# Shaping a minibinder for ribosomal protein eL30

The target is mammalian eL30, a protein of the large ribosomal subunit. Its site spans strand, helix and loop, mixing tyrosines with positively charged side chains.

Target sequence: MVAAKKTKKSLELINSRLQLVMKSGKYVLGYKQTLKMIRQSKAKLVILANNCPALRKSEIEYYAMLAKTGVHHYSGNNTELGTACGKYYRACTLAIIDPGDSDIIRSMPDQTGEK

Starting binder, 74 residues: GLEEKLIEAAKRLIKREHPNEEFDEEELEWMAEDLIAAAKKDKNAFLRKYEDEKDEEFYEELKEFVELFEEVNQ

Backbone model:
Amino acid sequence: MVAAKKTKKSLELINSRLQLVMKSGKYVLGYKQTLKMIRQSKAKLVILANNCPALRKSEIEYYAMLAKTGVHHYSGNNTELGTACGKYYRACTLAIIDPGDSDIIRSMPDQTGEK
Amino acid sequence: GLEEKLIEAAKRLIKREHPNEEFDEEELEWMAEDLIAAAKKDKNAFLRKYEDEKDEEFYEELKEFVELFEEVNQ
Repeated sequence: MVAAKKTKKSLELINSRLQLVMKSGKYVLGYKQTLKMIRQSKAKLVILANNCPALRKSEIEYYAMLAKTGVHHYSGNNTELGTACGKYYRACTLAIIDPGDSDIIRSMPDQTGEK
Repeated sequence: GLEEKLIEAAKRLIKREHPNEEFDEEELEWMAEDLIAAAKKDKNAFLRKYEDEKDEEFYEELKEFVELFEEVNQ
């Protein structure tokens, strides 16, 4: 109970910050586009759903490590991430190009340990 | 058939929503399926999500999607 409540509150905060990125910032969805943005050093933060396929997750983490891009492992599944982005469809990956008015990048203490 | 045309219309709608992104075909398939499922669940709520969209080409694709959706689900 207690652990689930803490996780729910953290997820609500991330979702709120994502909504602000969707309204005021720049982002890309999709695996191929996310990799492209990481490799071009345009991605500021990458978010992966908890059910992102292992091969896709591994490839993203590798290129993010090389580009020194933060990776956040979202606690929800691809349906929950899609909904948090304000979409009617699932999203396994999200690359934030410009956080806009959101403090989502600054507020992510669990970015990859490579930095 | 009609269902295939509906799926393709959903894919075009998604591409119109994200004109500068590349999606692989597998992603487009599940995104199109999810979009169609959302319309089946509550068509009016689905349409309200897009009522503030100003892109004329997007609205033309939306009209085609809705027409096909109604034909398939009649």

All structures and binding outcomes here are computed rather than measured. Each variant is made from, and compared with, the best design so far, called the baseline.

## Glu21→Phe and Asp34→Val

Are these mutations affinity-enhancing, affinity-reducing or neutral? Strongly affinity-reducing, the prediction says. In the baseline, loop residue Glu21 hydrogen-bonds to the backbone of target Leu29, while Asp34 in helix 2 forms a salt bridge with target Arg90. Neither hydrophobic replacement can make such bonds, which may explain why the variant has no reliable placement.

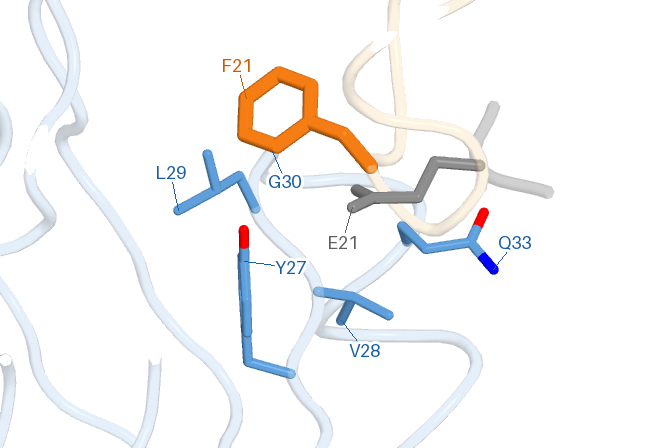
Glu21→Phe overlaid on the baseline pose near target Tyr27, Val28, Leu29 and Gln33, with the old side chain gray, the new orange and the target blue. Here and below, any dashes link polar atoms that lie close in one sampled model; the text counts only contacts that most of the models share.

## Glu27→Asn and Lys49→Gln

For binding, is this variant an upgrade or a downgrade? A large predicted downgrade, with no convincing complex. Glu27 in helix 2 pairs with target Arg56, and Lys49 in helix 3 hydrogen-bonds to the backbone of target Gly86. Shorter, neutral side chains probably weaken these links.

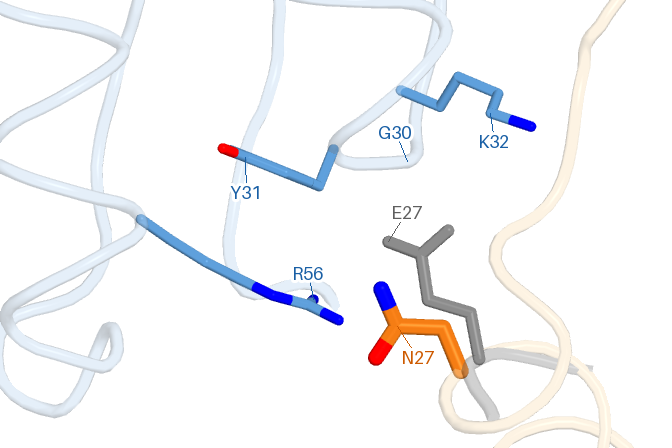
Glu27→Asn overlaid on the baseline pose near target Tyr31 and Arg56.

## His18→Asn and Asp34→Thr

Would this pair be a gain or a loss for binding? A heavy computed loss, leaving the binder's position uncertain. Loop residue His18 rests against target Tyr27 and hydrogen-bonds to target Tyr89. Asparagine may not reach as far, and threonine lacks the charge that Asp34 offers target Arg90.

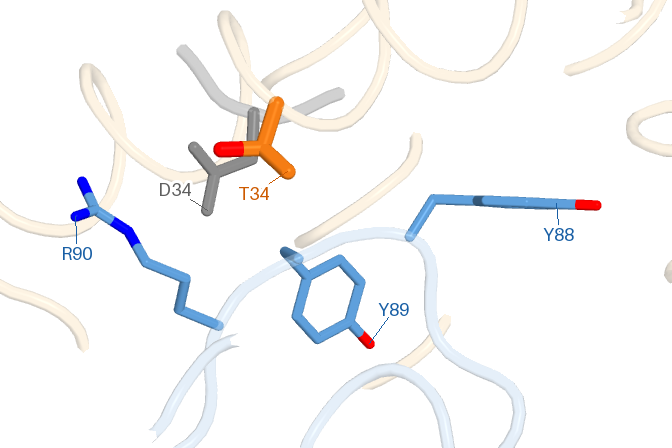
Asp34→Thr beside target Tyr88, Tyr89 and Arg90.

## Glu21→Met and Tyr59→Gln

How does this variant compare in affinity? It is predicted to outperform the baseline, and replaces it. Met21 gives up glutamate's hydrogen bond but lies across target Tyr27, Val28, Leu29 and Gln33, a largely nonpolar patch suited to its flexible side chain. That broader packing plausibly helps, although position 59 in helix 4, which makes no lasting contact, could also contribute.

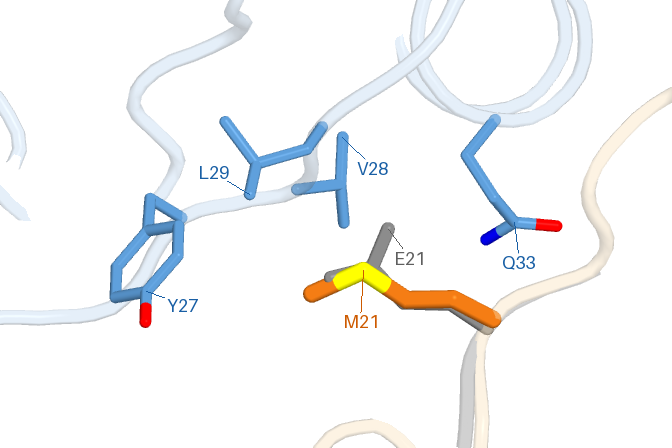
Glu21→Met beside target Tyr27, Val28, Leu29 and Gln33.

## His18→Arg, Phe23→Val and Glu27→Phe

Is this trio positive, negative or null for affinity? Very negative, by prediction, and no dependable complex emerges. Phenylalanine cannot keep Glu27's salt bridge to target Arg56, and Arg18 adds positive charge near target Lys87, so charge mismatch is a reasonable suspect. The binder's loop residue Phe23 only grazes the target in the baseline.

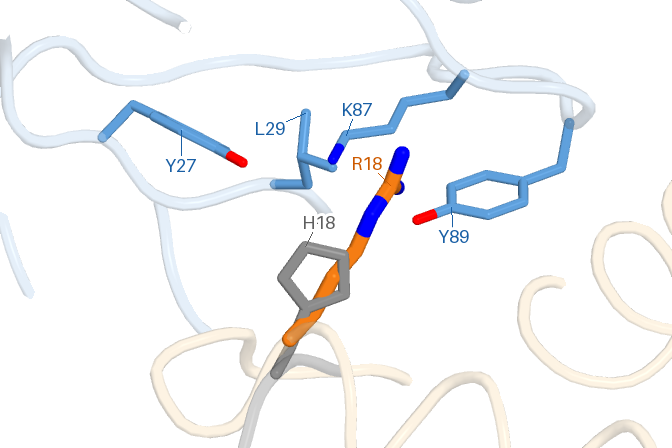
His18→Arg overlaid on the baseline pose near target Tyr27, Lys87 and Tyr89.

## Glu22→Tyr and Glu26→Leu

Is binding better after these mutations, or not? No, it is modelled as far worse. In the loop, Tyr22 leans on target Lys32 and Gln33 but loses glutamate's salt bridge to that lysine. In helix 2, Leu26 merely brushes target Arg56, the charged partner of Glu26. Packing apparently cannot replace these ion pairs.

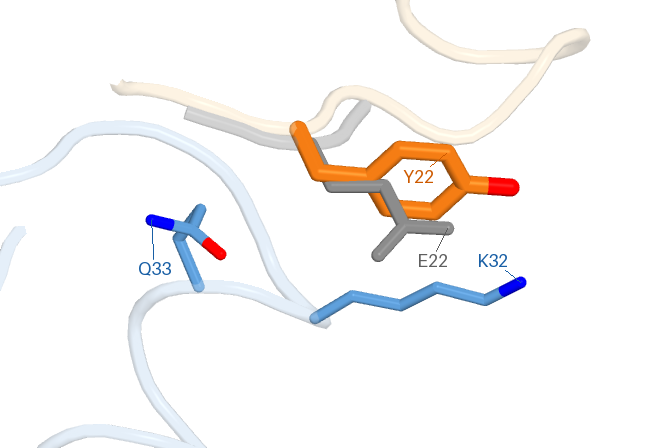
Glu22→Tyr beside target Lys32 and Gln33.

## Glu22→Lys, Asp34→Ser and Ala45→Val

Do these mutations enhance affinity, reduce it or leave it alone? They sharply reduce predicted affinity, and the binder cannot be placed with confidence. Lys22 may repel target Lys32, while Ser34 has no charge for target Arg90. Valine also adds bulk in helix 3, where Ala45's backbone hydrogen-bonds to target Tyr88.

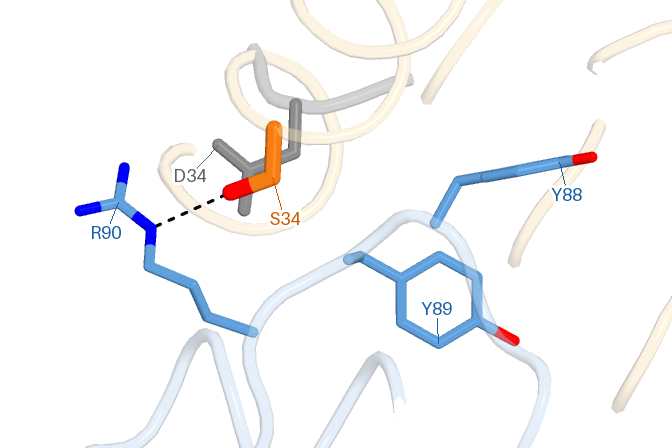
Asp34→Ser beside target Tyr88, Tyr89 and Arg90.

## Ala39→Leu and Glu53→Tyr

Does this pair upgrade or downgrade binding? It is a computed upgrade, and becomes the baseline. Position 39 in helix 2 makes no stable target contact before or after, and Tyr53, in a loop, gains just a glancing touch on target Lys87. The contacts do little to explain the improvement.

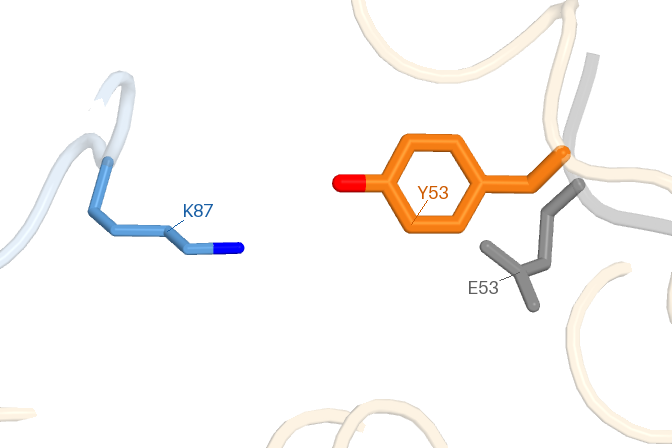
Glu53→Tyr beside target Lys87.

## Glu22→Asp and Lys49→Leu

Does binding gain or lose here? It loses heavily in the prediction. Asp22 keeps the salt bridge to target Lys32 and adds one to target Lys36. However, Leu49 cannot hydrogen-bond to target Gly86, and although it still meets target Tyr88, binder Tyr50 no longer does. These losses may outweigh the new ion pair.

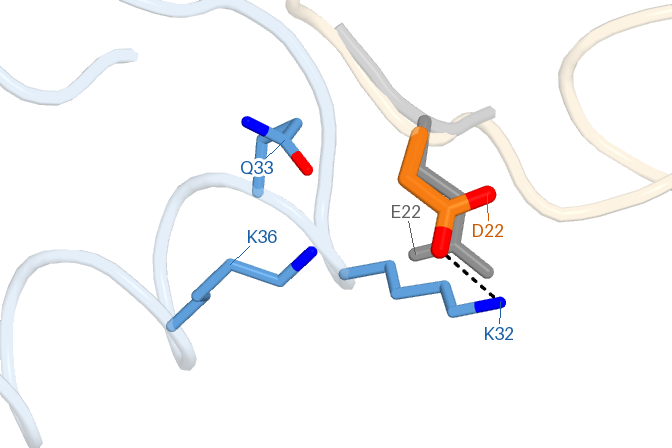
Glu22→Asp beside target Lys32, Gln33 and Lys36.

## Glu51→Ser and Asp52→Gln

How does this variant's affinity stand against the baseline? It is expected to come out ahead, so both mutations stay. Neither helix 3 position holds a target contact before or after, and binder Ala45 loses its backbone hydrogen bond to target Tyr88. The interface offers no clear reason for the gain.

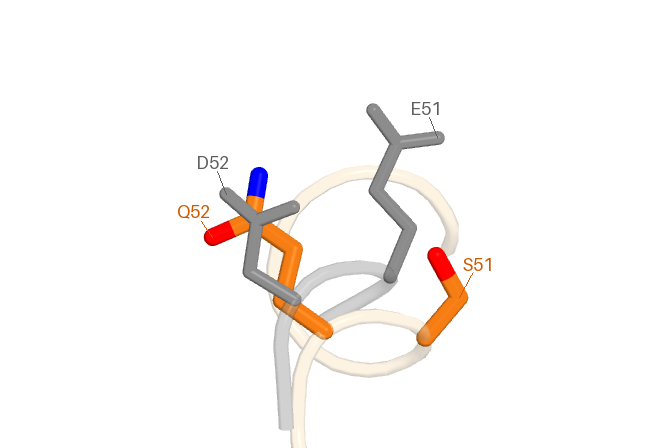
Glu51→Ser and Asp52→Gln, with no target residue close enough to draw.

## His18→Asp, Met21→Asn and Ala45→Trp

Would you rate these mutations positive, negative or null for affinity? Strongly negative, as computed. Yet Asp18 gains a salt bridge to target Lys87, Asn21 hydrogen-bonds to target Leu29, and Trp45 packs against target Tyr88. In exchange, position 21 leaves target Tyr27, binder Glu17 loses its bond to target Tyr89, and binder Glu22 loses its bond to target Gln33. The new contacts may displace more useful ones.

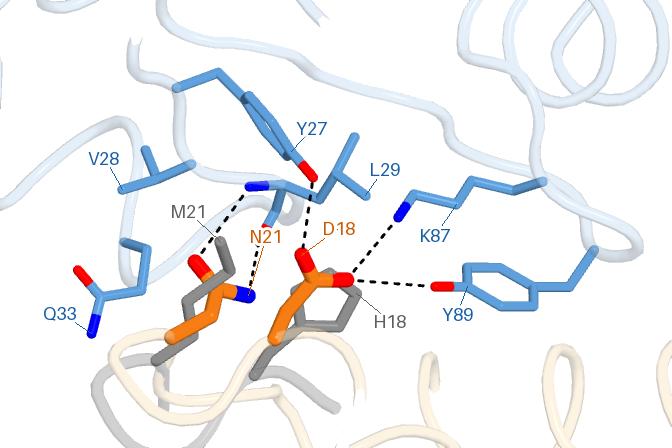
Met21→Asn and His18→Asp among target Tyr27, Leu29, Lys87 and Tyr89.

## Leu35→Glu and Phe46→Tyr

Does binding improve with this pair, or not? No, it is predicted to be much worse, with no trustworthy pose. Leu35 in helix 2 and Phe46 in helix 3 sit against target Tyr89 and Tyr88, respectively. Burying a charge and a hydroxyl in this hydrophobic cluster is probably costly.

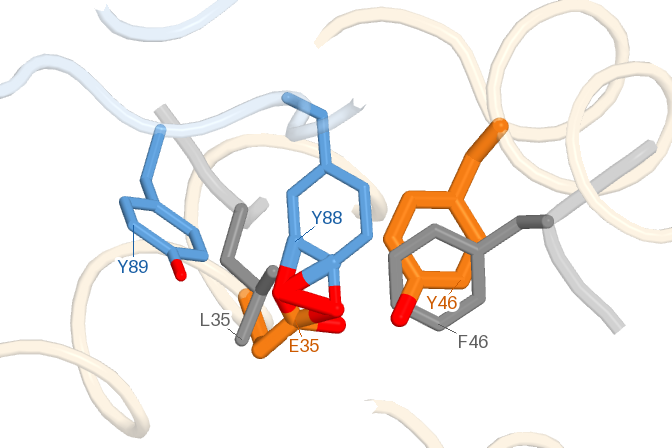
Leu35→Glu and Phe46→Tyr beside target Tyr88 and Tyr89.

## Ala10→Gly, Trp30→Glu and Lys41→Arg

Is this set affinity-enhancing, affinity-reducing or neutral? Affinity-enhancing in the model, and all three carry forward. In helix 2, Glu30 drops tryptophan's contact with target Cys92 but stays against target Arg90, where its negative charge may help even without a salt bridge. Arg41 newly skims target Tyr88, while position 10 in helix 1 remains out of steady contact. No single mutation can take the credit.

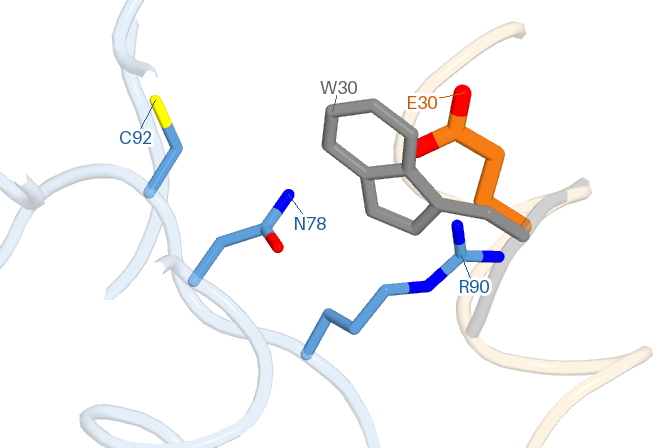
Trp30→Glu beside target Asn78, Arg90 and Cys92.

## Met21→Gly, Glu30→Trp and Tyr53→Thr

Is this an upgrade or a downgrade for binding? A steep predicted downgrade. Gly21 surrenders methionine's packing and only grazes target Gln33. The restored Trp30 scarcely reaches target Arg90 and Cys92, and Thr53 loses the light touch on target Lys87. Uncovering the target's strand is a plausible cause.

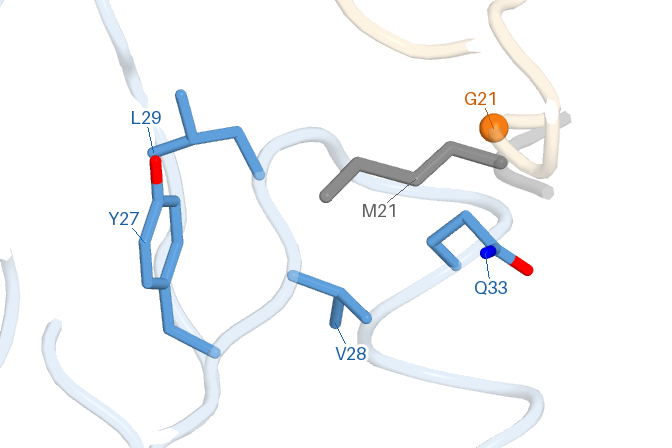
Met21→Gly beside target Tyr27, Val28, Leu29 and Gln33.

## Met21→Tyr and Met31→Val

Would these mutations bring a gain or a loss in binding? A large modelled loss. Tyr21 hydrogen-bonds to the backbone of target Leu29 but misses target Tyr27. Val31 in helix 2 retains contact with target Tyr89, yet binder Glu27 loses its salt bridge to target Arg56, suggesting an unfavorable shift in fit.

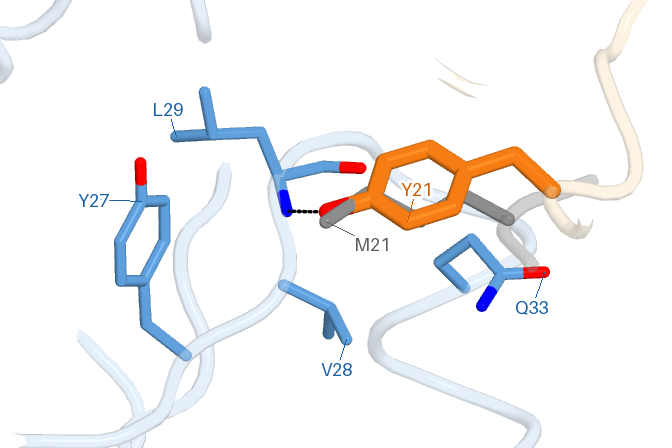
Met21→Tyr beside target Tyr27, Val28, Leu29 and Gln33.

## Phe23→Asp and Ala45→Gly

How does this pair compare with the baseline in affinity? It falls far short, by prediction. Asp23 replaces faint contacts with bonds to target Lys32, Gln33 and Lys36, and Gly45's backbone bonds to target Tyr88. But binder Met21 comes off target Tyr27 and Val28, so the loop seems to trade away valuable packing.

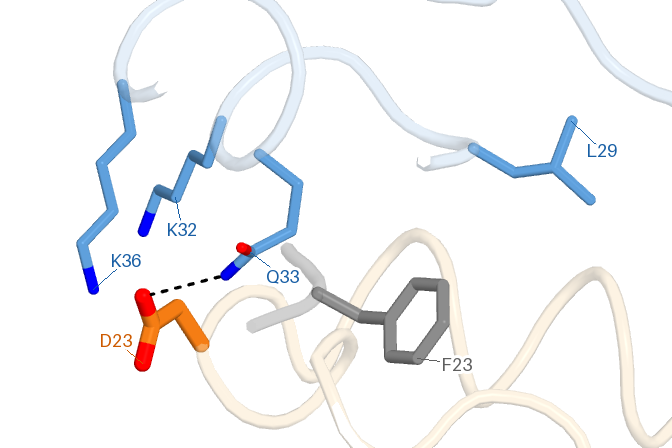
Phe23→Asp beside target Leu29, Lys32, Gln33 and Lys36.

## What eL30 wants from a binder

The best design carries Ala10→Gly, Glu21→Met, Trp30→Glu, Ala39→Leu, Lys41→Arg, Glu51→Ser, Asp52→Gln, Glu53→Tyr and Tyr59→Gln. It is predicted to bind far better than the starting design, with a confidently modelled interface.

Its sequence: GLEEKLIEAGKRLIKREHPNMEFDEEELEEMAEDLIAALKRDKNAFLRKYSQYKDEEFQEELKEFVELFEEVNQ

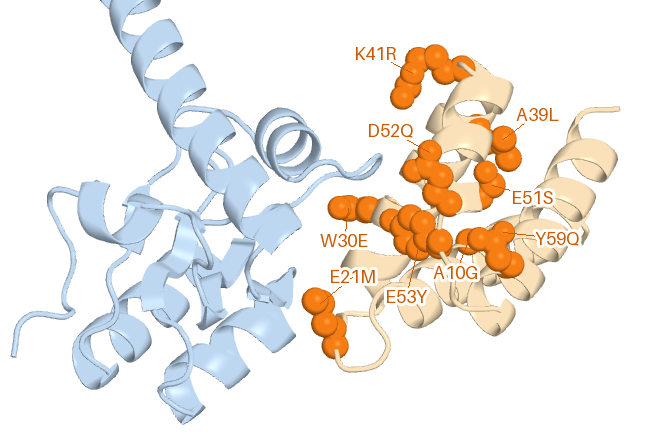
The whole final complex, with the target pale blue, the binder pale orange and mutated side chains as orange spheres.

The predictions favor acidic side chains facing the target's positive charges: binder Glu17, Glu22, Glu27 and Asp34 meet target Lys87, Lys32, Arg56 and Arg90, respectively. They also favor a hydrophobic cradle for target Tyr88 and Tyr89, built from binder Met31, Leu35, Ala38, Phe46 and Tyr50 and edged by hydrogen bonds from binder His18 and Lys49. At binder position 21, flexible, nonpolar methionine covers the target's strand most fully.

Because every variant combines mutations, individual roles remain inferences. Still, the predictions argue against removing the salt-bridging acids, putting charge into the cradle, or adding polar contacts at the expense of existing packing.